Side-chain recognition between a minibinder and a DUF3263 protein

The target is a DUF3263 domain-containing protein from Acidipropionibacterium, and the sequence used here may represent one domain of it.

Target sequence: MMTDASQQHPDDDLASSDAALLEMEEDWQLGRITGDKEALIRDRLGISSPRYHQRLNELLDDPAAAAHSPALIGRLRRVRDQRRAARSADRLE

The starting design is a helical minibinder of 88 residues: SEELERLEKLLKKYAKQTNEEKAKETAREILLYLIKRGDPLKGAQIITEPMLAVLEVEEYGEFVLKFYKEQGVSEEKIEEFKRMHNGD

Computed backbone of the complex, before any changes:
């Protein structure tokens, strides 16, 4: 379609629910919100904790998410990459 | 219940410290406690969020399933965990 190239704006690619998820995770890590995180996830986002973390992991590779929350995404990518490197070392077993 | 509350606080502490090995050890204690009381799914509910701070979702699912099988948790409860874990 002729319009596909014009749809590559990061803001156009980041859903409002994804933005809310990223903002909640950052607020949690900064200590701005505390308490029962599973309940907060369900109350604010309407999803379970496993789905929250699954979506967060998918967003690690989304340029719109990185533009929205660069410090959070950078930090989480480093943790993921460290775990993937450790798992790759173990697969030689 | 007082022991369970202690374990929950300890798990949250280790998860915040990103101490994966201590978090796993504490999570197993919580799971076993609830398995012995006949409510393994409550155990999984308690540990899910803190453990997802230190494990990827797939790793967490495999961690719980391995422990349930080792402890002889029924296939019915195992399937119920899988539905809960997959967000349905």
């Amino acid at each position: 379609m002729m319009t596909d190239a014009s749809q590559q704006h990061p803001d156009d690619d980041l859903a409002s629910s994804d933005a809310a998820l990223l903002e909640m995770e950052e607020d949690w890590q900064l200590g701005r919100i505390t308490g029962d995180k599973e309940a907060l996830i369900r109350d604010r986002l309407g999803i379970s904790s496993p789905r929250y973390h699954q979506r967060l992991n998918e967003l690690l590779d989304d340029p719109a998410a990185a533009a929205h929350s660069p410090a959070l995404i950078g930090r989480l990518r480093r943790v993921r990459d460290q775990r993937r490197a450790a798992r790759s070392a173990d697969r030689l077993e | 219940s007082e022991e369970l509350e202690r374990l929950e606080k300890l798990l949250k502490k280790y998860a915040k410290q990103t101490n994966e090995e201590k978090a796993k050890e504490t999570a197993r204690e919580i799971l076993l406690y609830l398995i012995k009381r006949g409510d393994p799914l409550k155990g999984a509910q308690i540990i899910t969020e803190p453990m997802l701070a230190v494990l990827e979702v797939e790793e967490y699912g495999e961690f719980v399933l391995k422990f349930y099988k080792e402890q002889g948790v029924s296939e019915e409860k195992i399937e119920e965990f899988k539905r809960m874990h997959n967000g349905d």

The site on the target is mostly helical. One part comprises K37, E38 and the stretch from S48 to N57, and the other is an arginine-rich segment from Q82 to D90.

All structures and binding effects described here are computational predictions, not experimental measurements. Each mutant is made from, and compared with, the best design so far, called the template. A mutation is carried forward only when its mutant becomes the template.

1. T48L, in the binder's third helix, is predicted to improve binding. Threonine rests against target P50, whereas leucine lies against target S49 and H53, suggesting that a longer nonpolar side chain covers this surface better. Elsewhere, binder T18 and Q45 gain contact with target A86 and E38, respectively. A backbone hydrogen bond to target R83 passes from binder V54 to L52, and binder E49 loses its hydrogen bond to target S49. This mutant becomes the template.

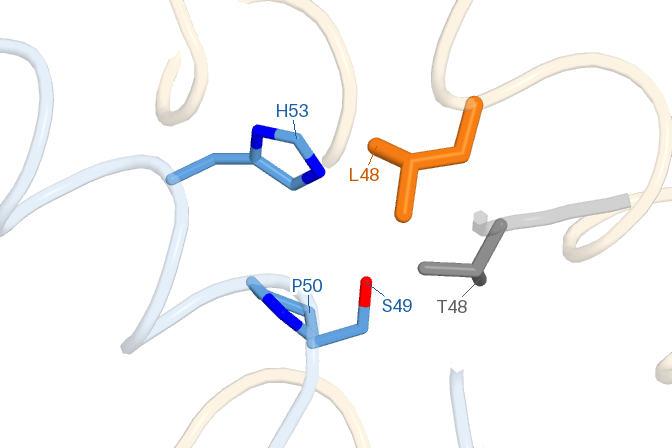
T48L beside target S49, P50 and H53, with the old side chain in gray, the new one in orange and target residues in blue. In every panel, a dashed line is a polar contact in that particular model; a bond that most other predictions lack is treated as absent in the text.

2. Q45I, also in the third helix, is predicted to impair binding severely. The template's glutamine both touches target E38 and hydrogen-bonds to it. The mutant cannot be placed on the target with confidence, so its contacts are unknown, but isoleucine has no side-chain donor and is probably a poor neighbor for a carboxylate.

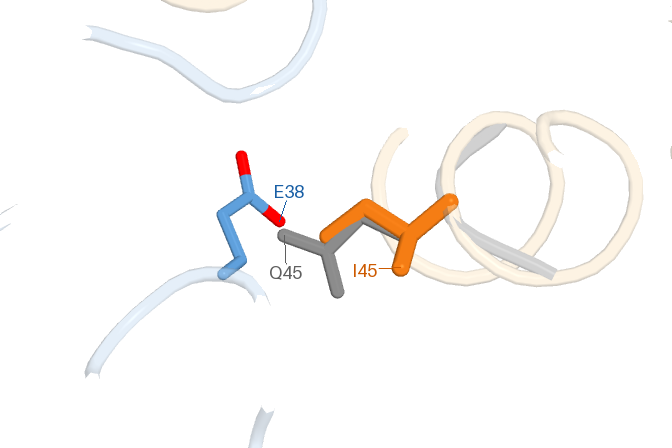
Q45I and target E38, with the mutant laid onto the template's pose.

3. The mutation L55S is expected to impair binding. Leucine, in the loop after the binder's third helix, only grazes target R83 and R87, and the serine mutant has no reliable pose. Such light contact explains little, although nonpolar bulk may help to seat the loop beside the arginines.

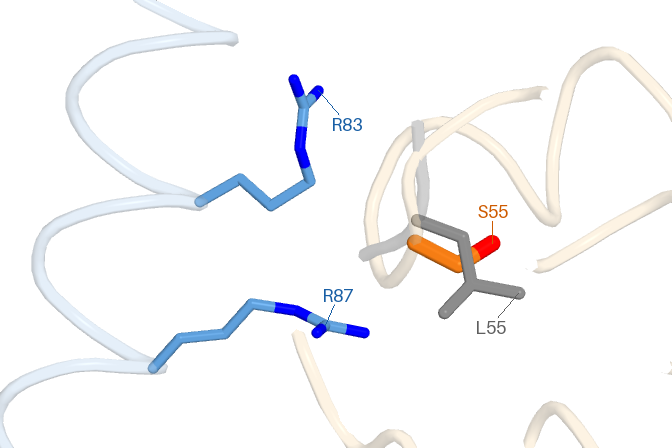
L55S with target R83 and R87.

4. In the binder's fourth helix, E59Y is predicted to impair binding. Glutamate forms a salt bridge with target R87, while the mutant's placement is uncertain. Tyrosine can in principle stack against an arginine, but that possibility apparently does not make up for the missing negative charge.

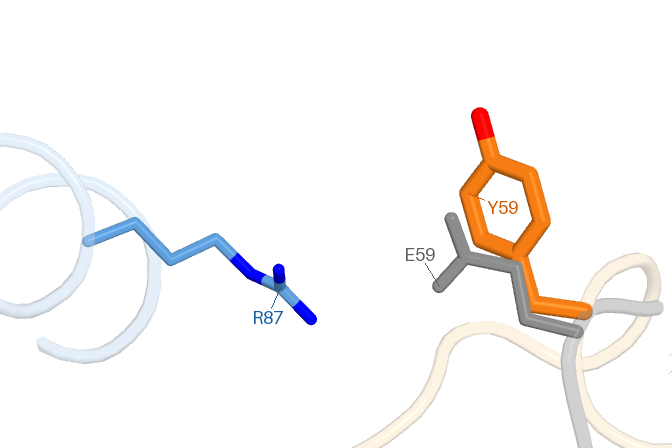
E59Y next to target R87.

5. V54Y, at the end of the binder's third helix, greatly impairs predicted binding. V54 makes a backbone hydrogen bond with target R87, and no dependable pose emerges with tyrosine. That bond does not directly account for a side-chain preference. A much larger residue may disturb the close approach it requires.

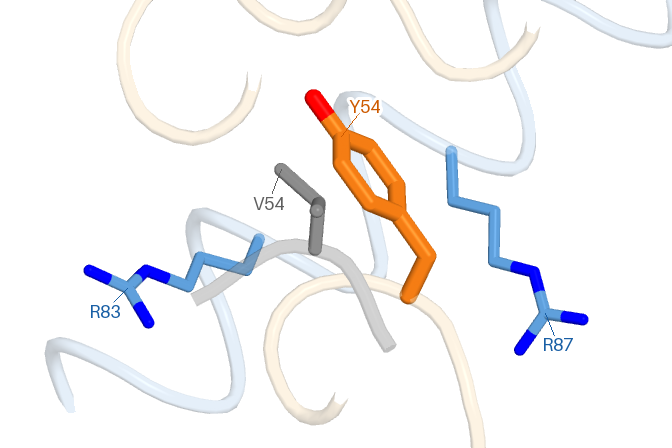
V54Y alongside target R83 and R87.

6. E49L is predicted to impair binding sharply. From the binder's third helix, glutamate lies against target K37 and H53, forming a salt bridge with the first and a hydrogen bond with the second. The mutant's position is unresolved. Leucine would remove a possible repulsion from nearby target E25, but giving up both polar bonds probably costs much more.

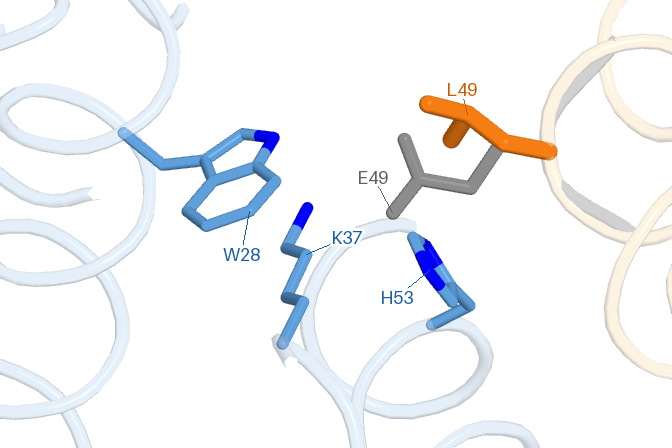
E49L, superimposed on the template's pose, with target W28, K37 and H53.

7. The loop mutation L55I is predicted to improve binding. Where leucine merely brushes target R83 and R87, isoleucine packs against R87. The two residues are isomers, so the benefit probably comes from shape, with branching nearer the backbone bringing nonpolar surface up to the arginine. The gain comes despite binder K24 now lying near the like charge of target R87. L55I joins T48L in the template.

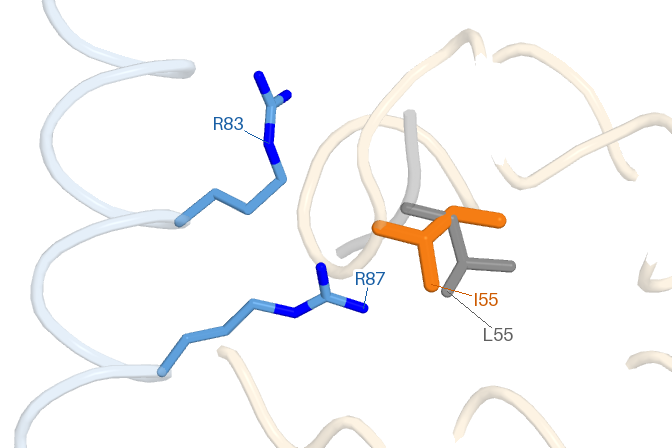
L55I beside target R83 and R87.

8. T18L, in a loop earlier in the binder, leaves predicted binding essentially unchanged. Threonine hydrogen-bonds to target Q82 and touches target A86. Leucine gives up the hydrogen bond but lies against both residues, so added packing may roughly offset the polar loss. The template keeps T18.

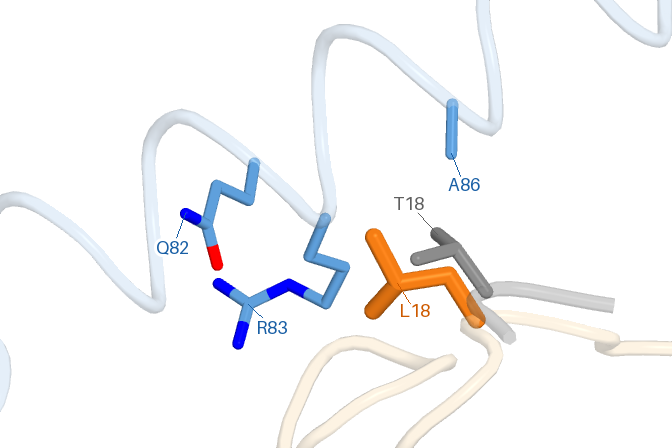
T18L with target Q82, R83 and A86.

9. With L52Q, binding is predicted to be strongly impaired. This leucine in the binder's third helix rests on target H53 and makes a backbone hydrogen bond with target R83, linking the two parts of the site. The mutant yields no trustworthy pose. A polar amide is probably a poor substitute for hydrocarbon against the histidine ring.

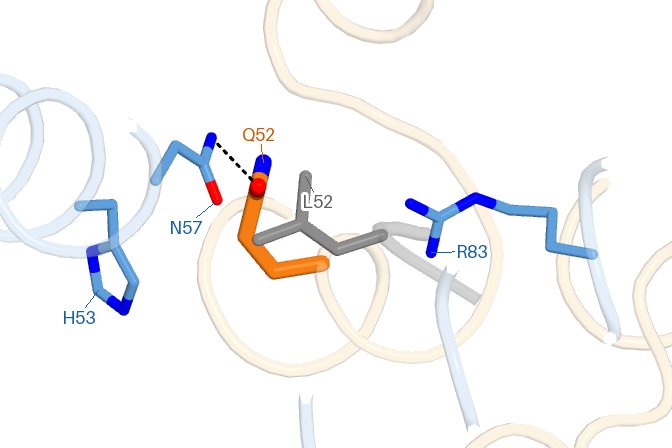
L52Q among target H53, N57 and R83.

10. M84Q, in the binder's fifth helix, is expected to impair binding. Glutamine retains methionine's backbone hydrogen bond with target S48 but loses its packing against target P50. Backbone hydrogen bonds from binder V54 to target R87 and from binder N86 to target R51 also disappear. Nonpolar contact with the proline may therefore help to steady the wider interface.

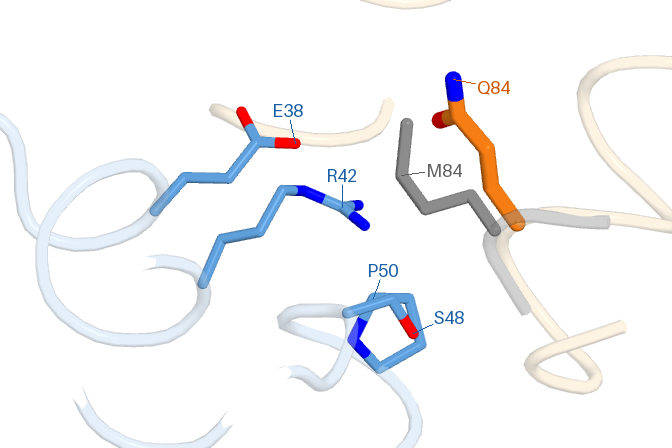
M84Q near target E38, R42, S48 and P50.

11. E56Q is predicted to impair binding markedly. From the loop between the binder's third and fourth helices, glutamate forms salt bridges with target R83 and R84. The mutant cannot be positioned reliably. Because glutamine preserves the size and much of the hydrogen-bonding capacity, charge is the likely requirement here.

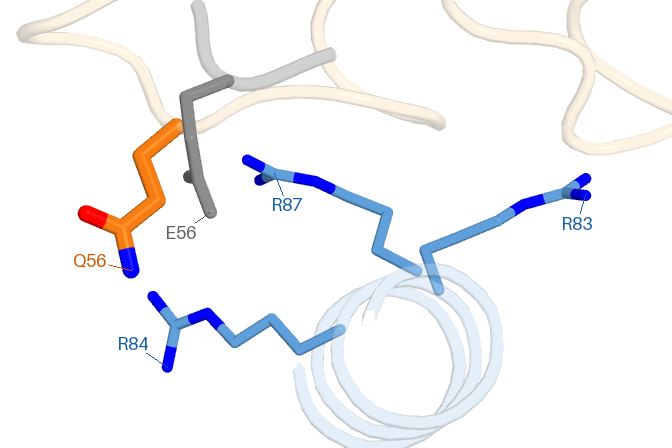
E56Q with target R83, R84 and R87.

12. Shortening the neighboring binder residue by I55V impairs predicted binding. Isoleucine lies against target R87, while the valine mutant's contacts are uncertain. Valine keeps the branch near the backbone but has one carbon fewer. Together with serine and leucine, it suggests that this position depends on both reach and shape.

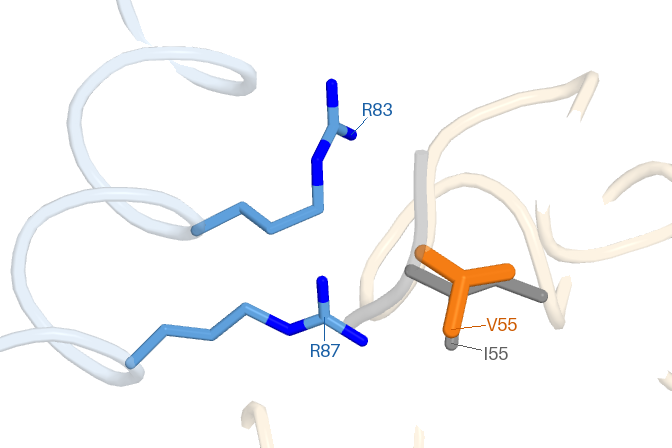
I55V next to target R83 and R87.

13. V54R is computed to impair binding. The backbone hydrogen bond between binder position 54 and target R87 is gone, and the new arginine makes only glancing contact with target R83 and R87. Charge repulsion may contribute, but neutral tyrosine fares worse still against its own template, so excess bulk is the more plausible common cause.

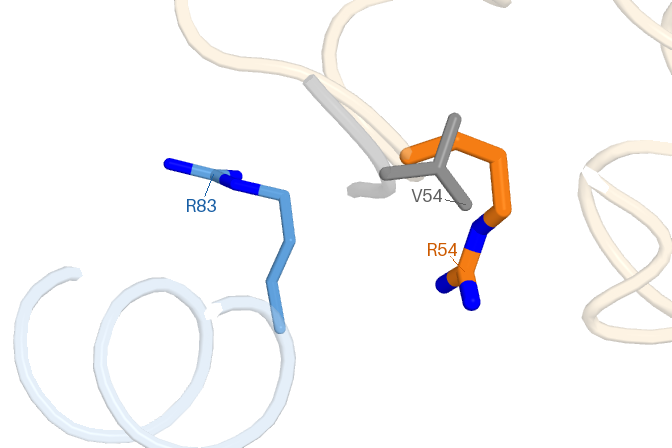
V54R beside target R83.

14. For T18S, the prediction is impaired binding. Threonine's hydrogen bond to target Q82 and packing against target A86 dwindle to marginal contact, and binder N86 loses its backbone hydrogen bond with target R51. Serine keeps a hydroxyl, whereas the tolerated leucine has none, which suggests that nonpolar contact matters more at this position.

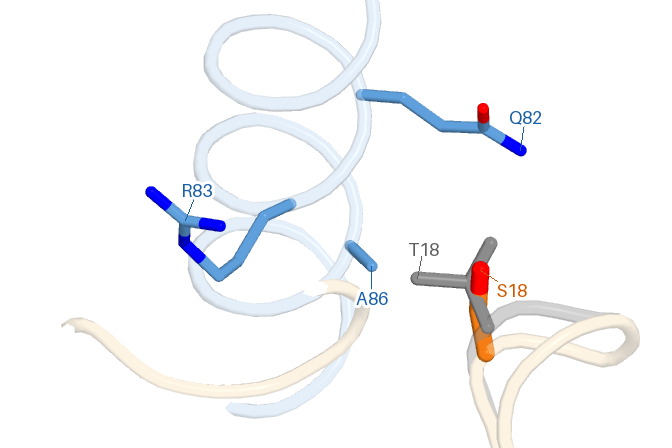
T18S alongside target Q82, R83 and A86.

15. E59W is predicted to impair binding heavily. Tryptophan cannot reproduce the binder glutamate's salt bridge with target R87, and the modelled complex is too uncertain to assign new contacts. As with tyrosine, an aromatic ring seems no replacement for charge, and the larger indole may also be harder to accommodate.

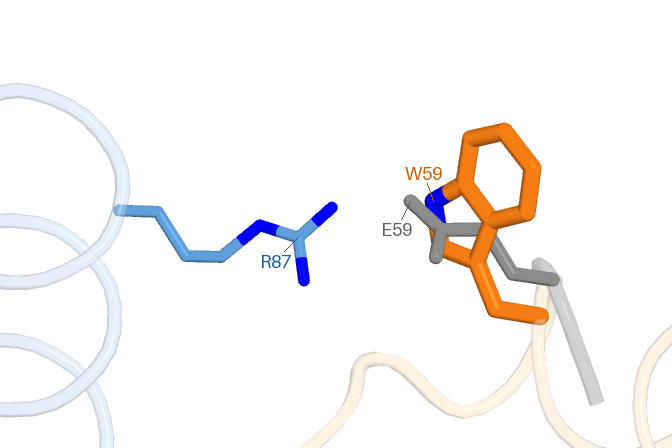
E59W with target R87.

16. M84Y is predicted to improve binding greatly. Tyrosine keeps methionine's packing against target P50 and its backbone hydrogen bond with target S48. It adds packing against target E38 and S48, along with a hydrogen bond to E38. The ring plausibly supplies the nonpolar surface that glutamine lacks while holding a hydroxyl within reach of the carboxylate. M84Y enters the template alongside T48L and L55I.

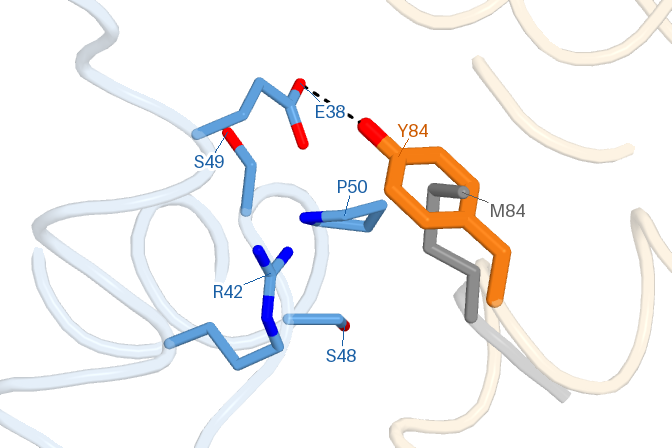
M84Y among target E38, R42, S48, S49 and P50.

17. E59M severely impairs predicted binding. The binder again gives up the carboxylate that pairs with target R87, and no convincing arrangement is found for the mutant. Methionine is flexible and close to glutamate in size, so lost charge explains the mutations at this position better than bulk alone does.

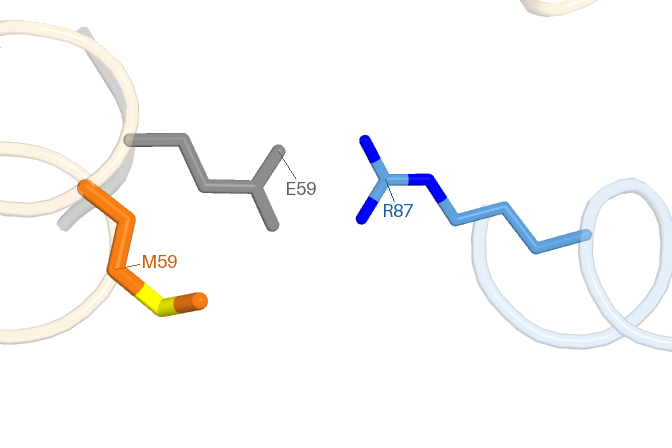
E59M and target R87, with the mutant overlaid on the template's pose.

18. E49Q is expected to impair binding substantially. Glutamate packs against target K37 and H53, with a salt bridge to the lysine and a hydrogen bond to the histidine, but glutamine scarcely meets either. Binder N86 also loses its backbone hydrogen bond with target R51. Since neither leucine nor a similarly shaped amide substitutes, the carboxylate itself appears necessary.

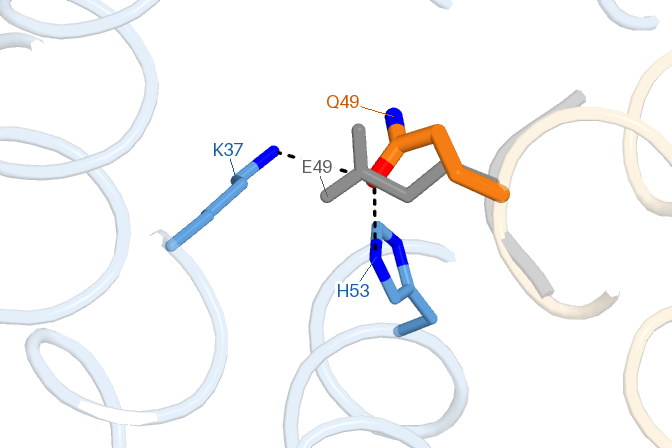
E49Q beside target K37 and H53.

The best design in the series is mutant 16, which carries T48L, L55I and M84Y. It is predicted to bind far better than the starting design, and its interface is modelled with confidence.

Final sequence: SEELERLEKLLKKYAKQTNEEKAKETAREILLYLIKRGDPLKGAQIILEPMLAVIEVEEYGEFVLKFYKEQGVSEEKIEEFKRYHNGD

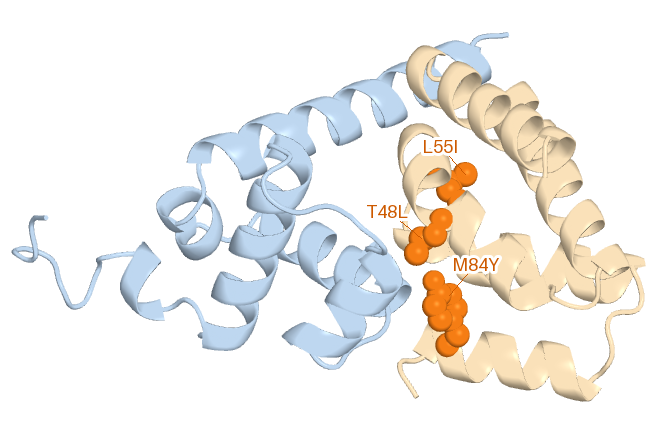
The whole final complex, with the target in pale blue, the binder in pale orange and the side chains that differ from the start (T48L, L55I and M84Y) as orange spheres.

Against this target, the predictions favor a binder that meets the basic residues with carboxylates. Binder E49 pairs with target K37 and hydrogen-bonds to target H53, binder E56 bridges target R83 and R84, and binder E59 pairs with target R87.

Around target P50 and H53, they favor nonpolar packing, supplied by leucines at binder positions 48 and 52 and by the ring of binder Y84. Target E38 appears to prefer neighbors with polar tips: in the final model, binder Y84 hydrogen-bonds to it and binder Q45 lies against it. Beside the arginine-rich segment, the preferred binder residues are a compact valine at 54, isoleucine at 55, and either threonine or leucine at 18, both of which reach target A86.

The predictions argue against neutralizing binder positions 49, 56 or 59, and at the first two even glutamine is costly. They also disfavor isoleucine at 45, glutamine at the packing positions 52 and 84, large side chains at 54, and shortened ones at 18 and 55.